# Substitutions in a minibinder against an anti-sigma factor antagonist

The target is a bacterial anti-sigma factor antagonist.

Target sequence: MQTLKIMQSMDRDDDTIRILACEGYMNFETYDYAMDIVNRLIQHGINRIVFDLSEVEYISSSGWAVFLGPSNTARSFGGDVKIAAMKDQVKFVFEALELNNVIESYDTVEKAVAAFKKKGN

Starting binder: SDDIEDYIFLLLFVYVMIIKIKRVIKRKEKGSKNEKDKEKIETLKKQYKDFLKEPDELFSYLYRRLFR

Modelled complex:
Amino acid sequence: MQTLKIMQSMDRDDDTIRILACEGYMNFETYDYAMDIVNRLIQHGINRIVFDLSEVEYISSSGWAVFLGPSNTARSFGGDVKIAAMKDQVKFVFEALELNNVIESYDTVEKAVAAFKKKGN
Amino acid sequence: SDDIEDYIFLLLFVYVMIIKIKRVIKRKEKGSKNEKDKEKIETLKKQYKDFLKEPDELFSYLYRRLFR
């Protein structure tokens, strides 16, 4: 069985930024788990979210949807959902699907956090 | 209800991703020049095969919700 684990933390300097450290597989089996977490954060007013994908081995078509719906919602409240630290094969597929045109991605979590602090989103 | 609508949207999104990756593979095959390009195409083909499995999973879930 493919699994996904998500650990939440706040940025050290700005507790309005939530970091979701992900490990495993993002696919239809794990879609509900991931989507529930991000939607609940946004529903409770936490709309500046960084997914740390450094330990994510694989993202399927349903896995990519986890970032798209919530990013539109977060942006409507002045925030965003950003992704960071994709492994090479995941990043290659991300770029091939041209998802880099609709989801903001960064090489590191620190850069994604800095992007929130620089422009306020 | 709301859950079913979310899964219908997800199914549509999955089909869009399948169509998109298939088109990308076809374009890259026509432009392929070397072994690195062929390796990249094979990676996309493996991903495509995995994407193709998800509509059946989603449809089975929706069917059980609608007709159980």

All structures and outcomes here come from comparing computer-predicted interfaces, not from measurements.

## Step 1: arginine in place of Lys20, tyrosine in place of Asp50, isoleucine in place of Glu57

Problem: In the starting binder, our parent, Lys20 forms a salt bridge with target Glu98, Asp50 hydrogen-bonds to target Tyr58, and Glu57 touches target Phe28. How do these substitutions fare?

Solution: Predicted affinity is much lower, so the parent stays. The salt bridge and position 50's hydrogen bond disappear, as do binder Gln47's bonds to target Tyr58 and Ile59. Together, these polar losses probably hurt.

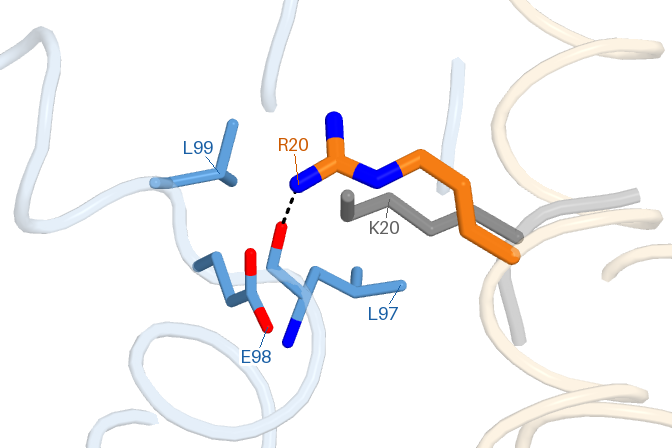
Arginine (orange) in place of Lys20 (gray), with target Leu97, Glu98 and Leu99 (blue). In every panel, a dashed line is a polar contact in that particular model; the text counts only contacts that most of the models share.

## Step 2: leucine in place of Tyr7, aspartate in place of Glu54, glutamine in place of Glu57

Problem: Binder Tyr7 and Glu57 touch target Phe28, while Glu54 hydrogen-bonds to its backbone and to target Ser60, Ser61 and Ser62. What changes?

Solution: The variant is predicted to bind far more weakly. Asp54 holds the serines but seems too short for Phe28's backbone. Leu7 also loses tyrosine's hydrogen bond to target Asp32, so either could be responsible.

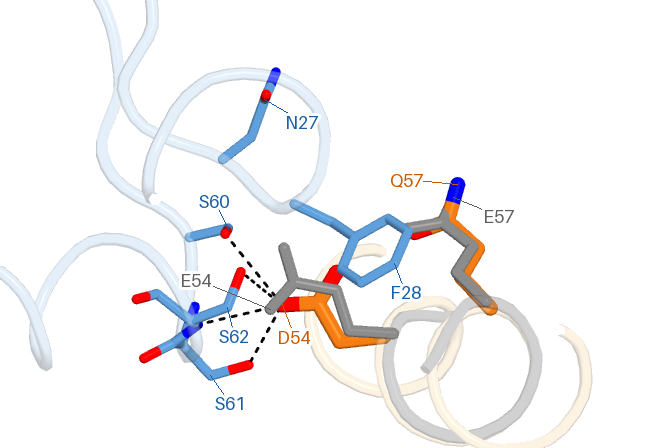
Aspartate in place of Glu54 and glutamine in place of Glu57, with target Phe28 and Ser62.

## Step 3: tryptophan in place of Phe13, arginine in place of Leu44, aspartate in place of Glu54

Problem: Binder Phe13 rests against target Trp64, Ala65 and Leu68, Leu44 meets target Phe92, and Glu54 bonds to the target serines. What follows?

Solution: The calculation strongly disfavors this set. No reliable complex emerges, so crowding by tryptophan or a poorly placed arginine charge are only guesses.

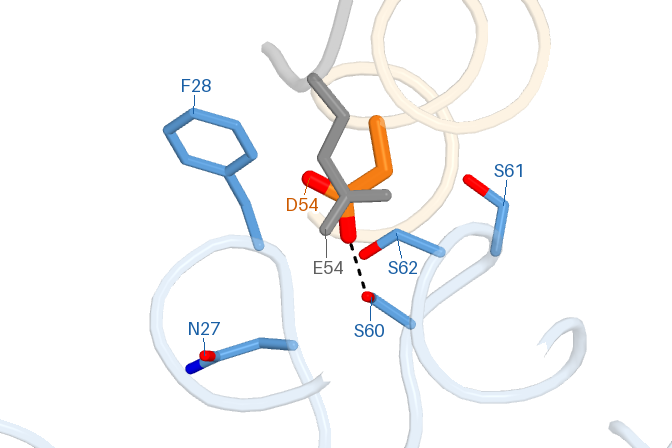
Aspartate in place of Glu54, with target Ser60, Ser61 and Ser62.

## Step 4: tyrosine in place of Lys20, valine in place of Leu44, phenylalanine in place of Gln47

Problem: Binder Lys20 touches target Leu97 and Glu98, Leu44 touches target Phe92, and Gln47 hydrogen-bonds to target Tyr58 and Ile59. Which way does the prediction move?

Solution: Binding is much less likely, by the model. The binder's placement is uncertain, but phenylalanine cannot supply glutamine's hydrogen bonds, which may contribute.

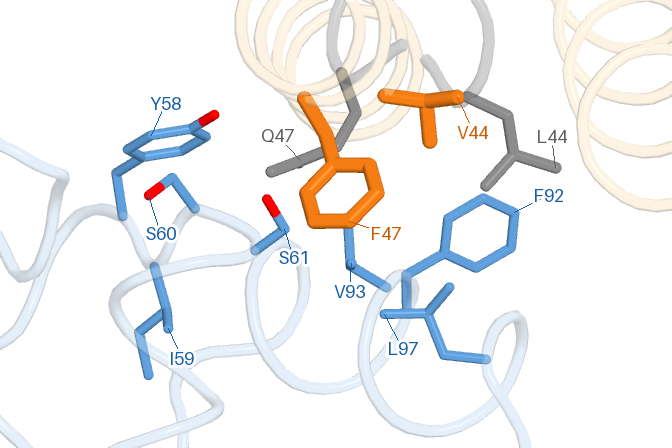
Phenylalanine in place of Gln47 and valine in place of Leu44, with target Tyr58 and Phe92.

## Step 5: histidine in place of Leu10, phenylalanine in place of Lys20 and Lys40

Problem: Binder Leu10 lies against target Phe28, Tyr31 and Ser62, Lys20 against target Leu97, and Lys40 against target Phe92. What do rings do here?

Solution: Predicted affinity is far lower, and the new contacts cannot be trusted. Polar histidine may suit the aromatic patch less than leucine does.

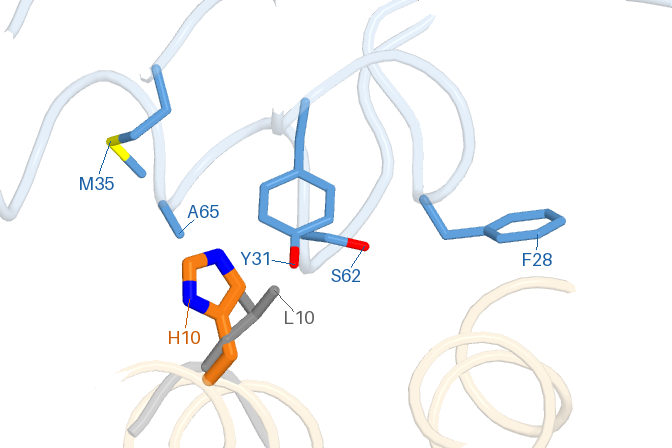
Histidine in place of Leu10, with target Phe28 and Tyr31.

## Step 6: tyrosine in place of Val14, lysine in place of Glu54, alanine in place of Leu58

Problem: Binder Val14 and Glu54 both meet target Ser61 and Ser62, and Leu58 touches target Phe28. How does the calculation respond?

Solution: The variant is heavily disfavored, with no dependable structure. Lysine cannot accept hydrogen bonds as glutamate does, a plausible cause.

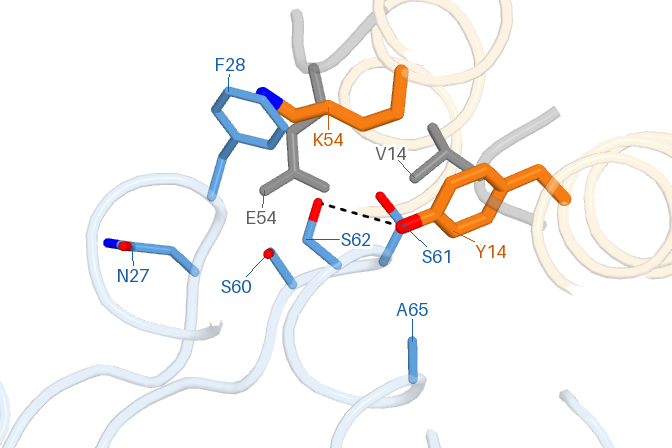
Lysine in place of Glu54 and tyrosine in place of Val14, with target Ser61 and Ser62.

## Step 7: glutamine in place of Phe13, tryptophan in place of Lys40, phenylalanine in place of Gln47

Problem: Binder Phe13, Lys40 and Gln47 touch target Trp64, Phe92 and Tyr58, respectively. What comes of redistributing the aromatic groups?

Solution: Much weaker binding is predicted. The geometry is unresolved, though losing Phe13's nonpolar surface and Gln47's amide could both matter.

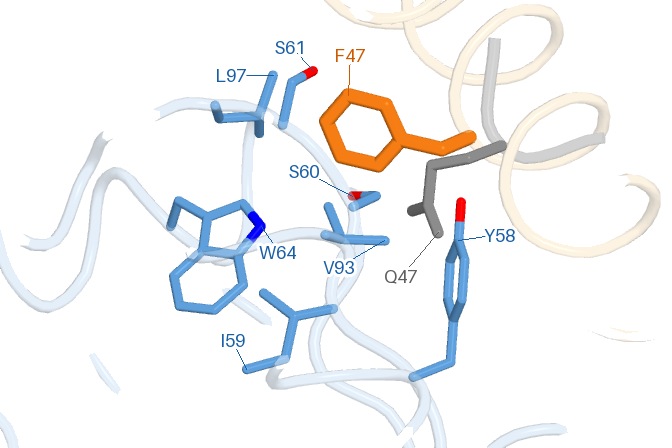
Phenylalanine in place of Gln47, with target Tyr58, Ile59 and Val93.

## Step 8: glutamine in place of Leu10, proline in place of Phe13, arginine in place of Val24

Problem: Along the binder's first helix, Leu10 meets target Phe28 and Tyr31, Phe13 meets target Trp64, and Val24 meets target Ala96. What happens?

Solution: This design is far less likely to bind, by the model. Gln10 keeps only Tyr31, while Pro13 and Arg24 merely graze the target. Lost packing probably contributes, and proline may strain the helix.

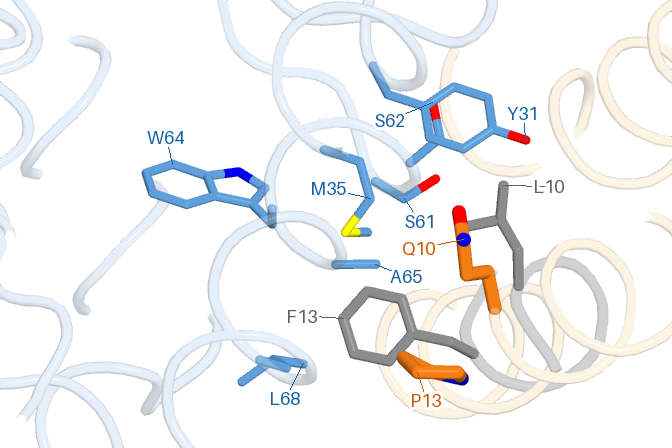
Proline in place of Phe13 and glutamine in place of Leu10, with target Tyr31 and Trp64.

## Step 9: serine in place of Asp50, leucine in place of Phe51, tryptophan in place of Tyr61

Problem: Binder Asp50 bonds to target Tyr58, Phe51 covers target Ser60, Ser61 and Leu97, and Tyr61 brushes target Phe28. Is predicted affinity higher or lower?

Solution: Predicted affinity is lower. Trp61 gains target Tyr31 and bonds to target Asp32, but binder Tyr7 loses its own Asp32 bond. Ser50 and Leu51 hardly reach the target, and the missing Tyr58 contact may be part of the cost.

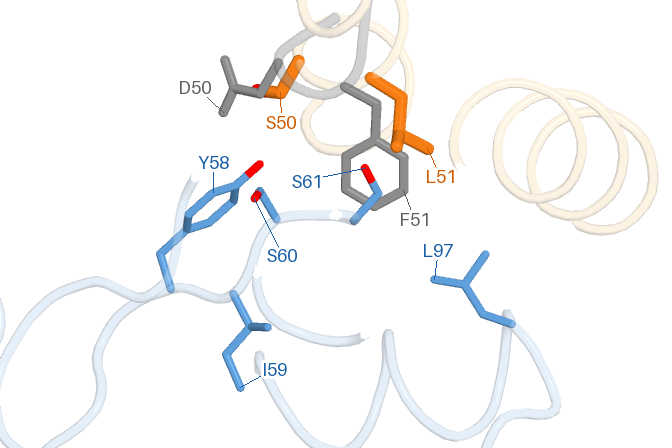
Leucine in place of Phe51 and serine in place of Asp50, with target Tyr58 and Ser61.

## Step 10: serine in place of Leu10, leucine in place of Phe13, proline in place of Leu58

Problem: Binder Leu10 and Leu58 contact target Phe28, and Phe13 contacts target Trp64. How do smaller residues fare?

Solution: They are strongly disfavored by the calculation, which cannot settle on an arrangement. Reduced hydrophobic cover and a proline within the second helix are both suspects.

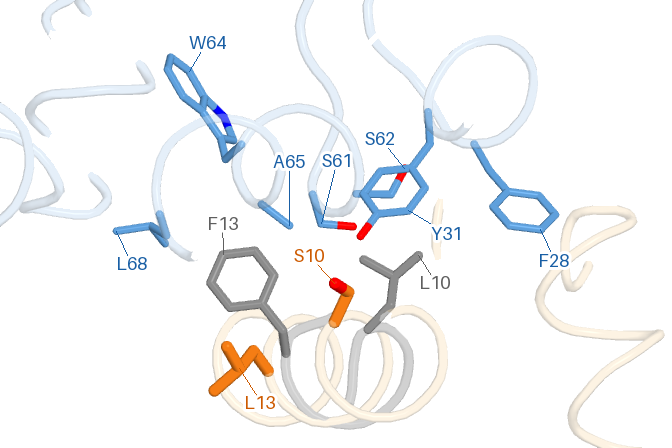
Serine in place of Leu10 and leucine in place of Phe13, overlaid on the parent's pose, with target Phe28 and Trp64.

## Step 11: phenylalanine in place of Leu44, glutamate in place of Asp50, threonine in place of Glu57

Problem: On the binder's second helix, Leu44, Asp50 and Glu57 touch target Phe92, Tyr58 and Phe28, respectively. What is the effect?

Solution: The binder is predicted to bind much more weakly. Without a trustworthy complex, contacts offer no explanation.

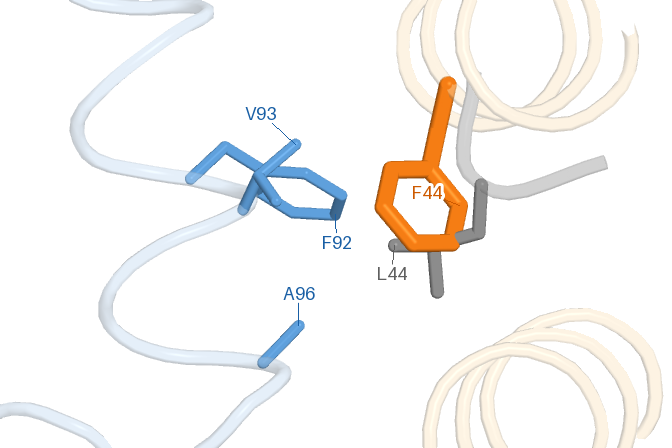
Phenylalanine in place of Leu44, with target Phe92, Val93 and Ala96.

## Step 12: tyrosine in place of Phe51 and Glu54, glutamate in place of Leu58

Problem: Binder Phe51 and Glu54 meet the target serines, and Leu58 meets target Phe28. What do you expect?

Solution: Predicted affinity is much lower, and the binding geometry is unclear. A bulky tyrosine probably cannot reproduce Glu54's hydrogen bonds.

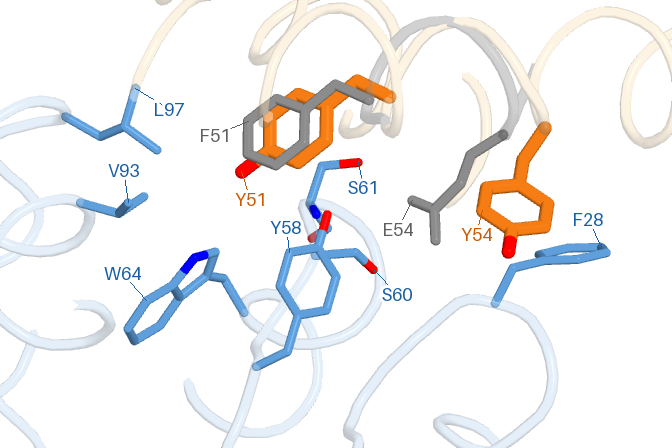
Tyrosine in place of Phe51 and Glu54, with target Phe28, Ser60 and Ser61.

## Step 13: glutamate in place of Val24, asparagine in place of Lys40, glutamine in place of Glu54

Problem: Binder Val24 touches target Ala96, Lys40 touches target Phe92, and Glu54 bonds to the target's serines and Phe28 backbone. How does this variant compare?

Solution: By the model, it is far less likely to bind. Glu24 and Asn40 keep their neighbors, but Gln54 bonds only to target Ser62. This suggests the site wants a carboxylate, which accepts hydrogen bonds through both oxygens.

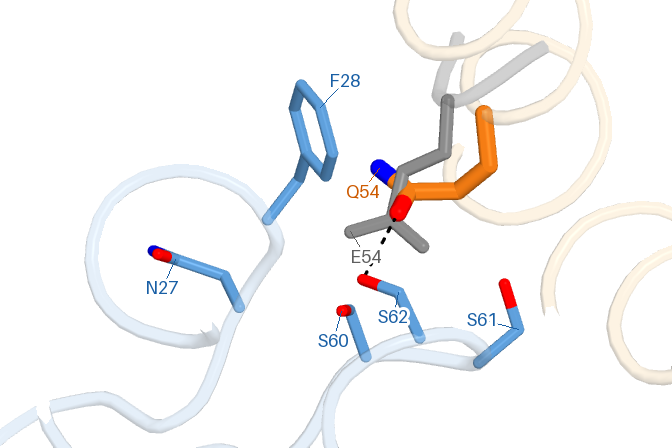
Glutamine in place of Glu54, with target Phe28, Ser60, Ser61 and Ser62.

## Step 14: phenylalanine in place of Val24, tryptophan in place of Asp50, threonine in place of Leu58

Problem: Binder Val24, Asp50 and Leu58 contact target Ala96, Tyr58 and Phe28, respectively. Is this set favored or disfavored?

Solution: The calculation disfavors it by a wide margin and yields no credible placement. The large rings may fit poorly, or threonine may cover Phe28 less well.

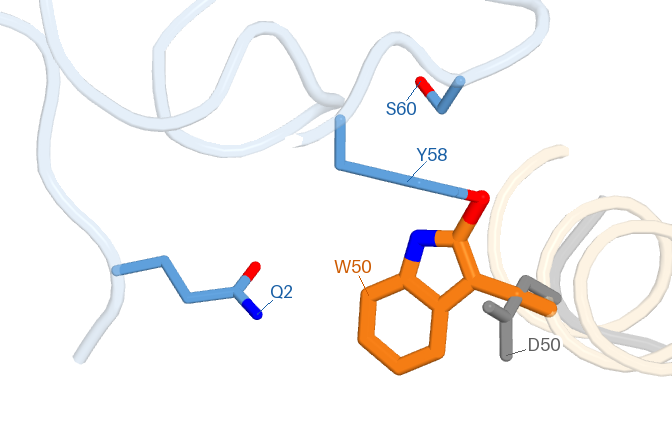
Tryptophan in place of Asp50, with target Tyr58 and Ser60.

## Step 15: isoleucine in place of Thr43, asparagine in place of Asp50, lysine in place of Glu57

Problem: Binder Thr43, Asp50 and Glu57 contact target Phe92, Tyr58 and Phe28, respectively. Where does this combination lead?

Solution: It is predicted to bind more tightly and becomes the parent. Lys57 keeps Phe28 and adds a salt bridge to target Glu29, while Ile43 adds target Gln89. Asn50 still touches Tyr58, though neither it nor binder Gln47 hydrogen-bonds there. Turning charge repulsion into attraction probably helps, but no substitution is tested alone.

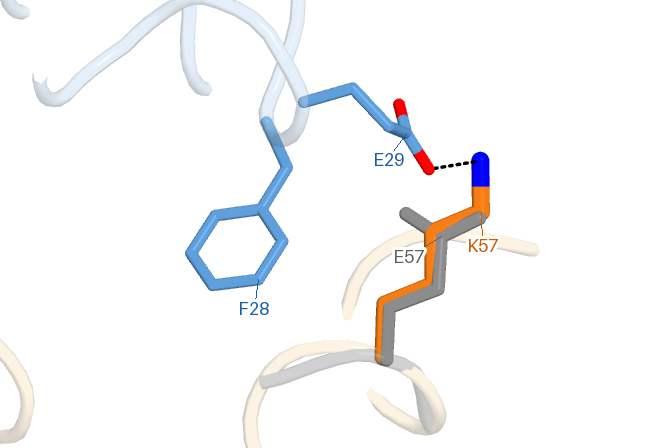
Lysine in place of Glu57, with target Phe28 and Glu29.

## Step 16: lysine in place of Tyr7, isoleucine in place of Val14, alanine in place of Ile21

Problem: Binder Tyr7 meets target Phe28, Tyr31 and Asp32, Val14 meets target Ser61 and Ser62, and Ile21 meets target Leu97. What results?

Solution: Predicted affinity is lower, so the parent stays. Lys7 forms a salt bridge with Asp32, and Ile14 keeps the serines. However, Ala21 scarcely reaches Leu97, and binder positions 7 and 10 leave Phe28. The lost packing plausibly outweighs the new charge pair.

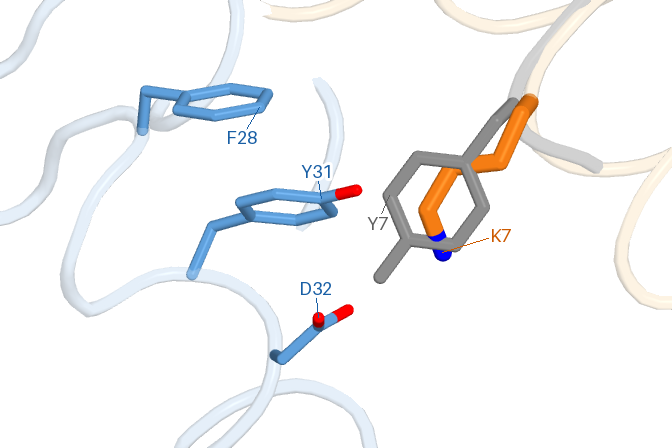
Lysine in place of Tyr7, with target Phe28, Tyr31 and Asp32.

## Step 17: phenylalanine in place of Tyr7, alanine in place of Val14, isoleucine in place of Leu44

Problem: Binder Tyr7 hydrogen-bonds to target Asp32, Val14 touches target Ser61 and Ser62, and Leu44 touches target Phe92. How do these chemical relatives fare?

Solution: Binding is much less likely, by the model, and no convincing complex appears. The missing tyrosine hydroxyl or a gap at Ala14 could contribute.

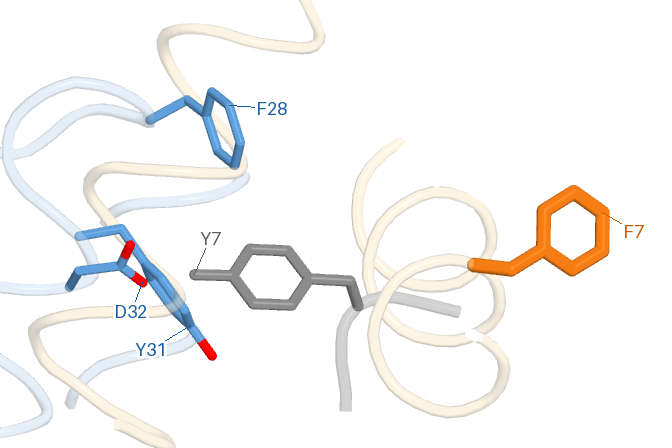
Phenylalanine in place of Tyr7, overlaid on the parent's pose, with target Tyr31 and Asp32.

## Step 18: isoleucine in place of Val14, glutamine in place of Lys40, alanine in place of Phe51

Problem: Binder Val14 touches target Ser61 and Ser62, Lys40 touches target Phe92, and Phe51 covers target Ser60, Ser61 and Leu97. What does the model predict?

Solution: Predicted affinity is higher, and all three substitutions are kept. Ile14 touches Ser62, Gln40 retains Phe92, and Ala51 only skims Ser61. Binder Lys46 now reaches target Tyr58, and Asn50 hydrogen-bonds to it. Removing the ring may let the helix settle differently, though the contacts give no clear cause.

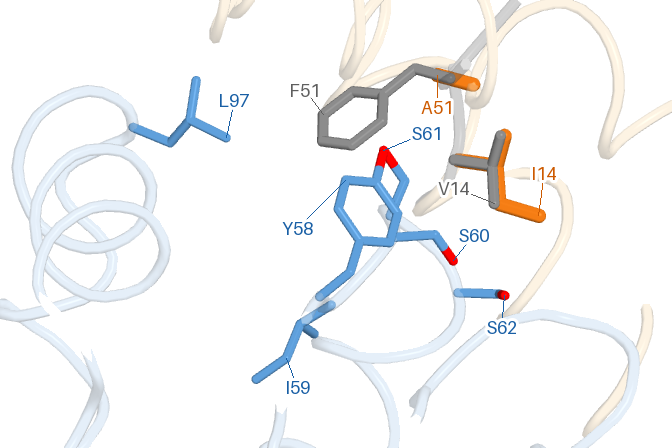
Alanine in place of Phe51 and isoleucine in place of Val14, with target Tyr58, Ser61 and Ser62.

## What this target wants from a binder

The best design combines steps 15 and 18. Its interface is modelled confidently, and it is predicted to bind far more tightly than the start.

Final binder: SDDIEDYIFLLLFIYVMIIKIKRVIKRKEKGSKNEKDKEQIEILKKQYKNALKEPDKLFSYLYRRLFR

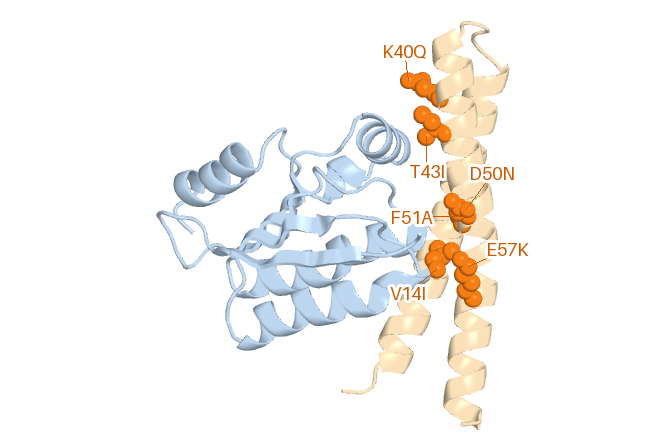
The final complex, with the target pale blue, the binder pale orange and substituted side chains as orange spheres.

The predictions favor glutamate at binder position 54, hydrogen-bonded to target Ser60, Ser62 and the Phe28 backbone. Every variant replacing it, even with aspartate or glutamine, fares far worse, although each carries other substitutions.

Around it, they favor hydrophobic side chains: binder Leu10 and Leu58 on target Phe28, Phe13 on target Trp64 and Leu68, Met17 and Ile21 on target Leu97, and Ile43 and Leu44 on target Phe92. The preferred polar partners are binder Tyr7 for target Asp32, Gln47 for the target's Ile59 backbone, Asn50 for target Tyr58, and positively charged Lys57 for target Glu29. Binder position 51 can be small, at least alongside Ile14 and Gln40.

The calculation disfavors combinations that put proline in the binder's helices, polar residues at position 10, or aromatic rings at positions 20, 40, 47 or 50.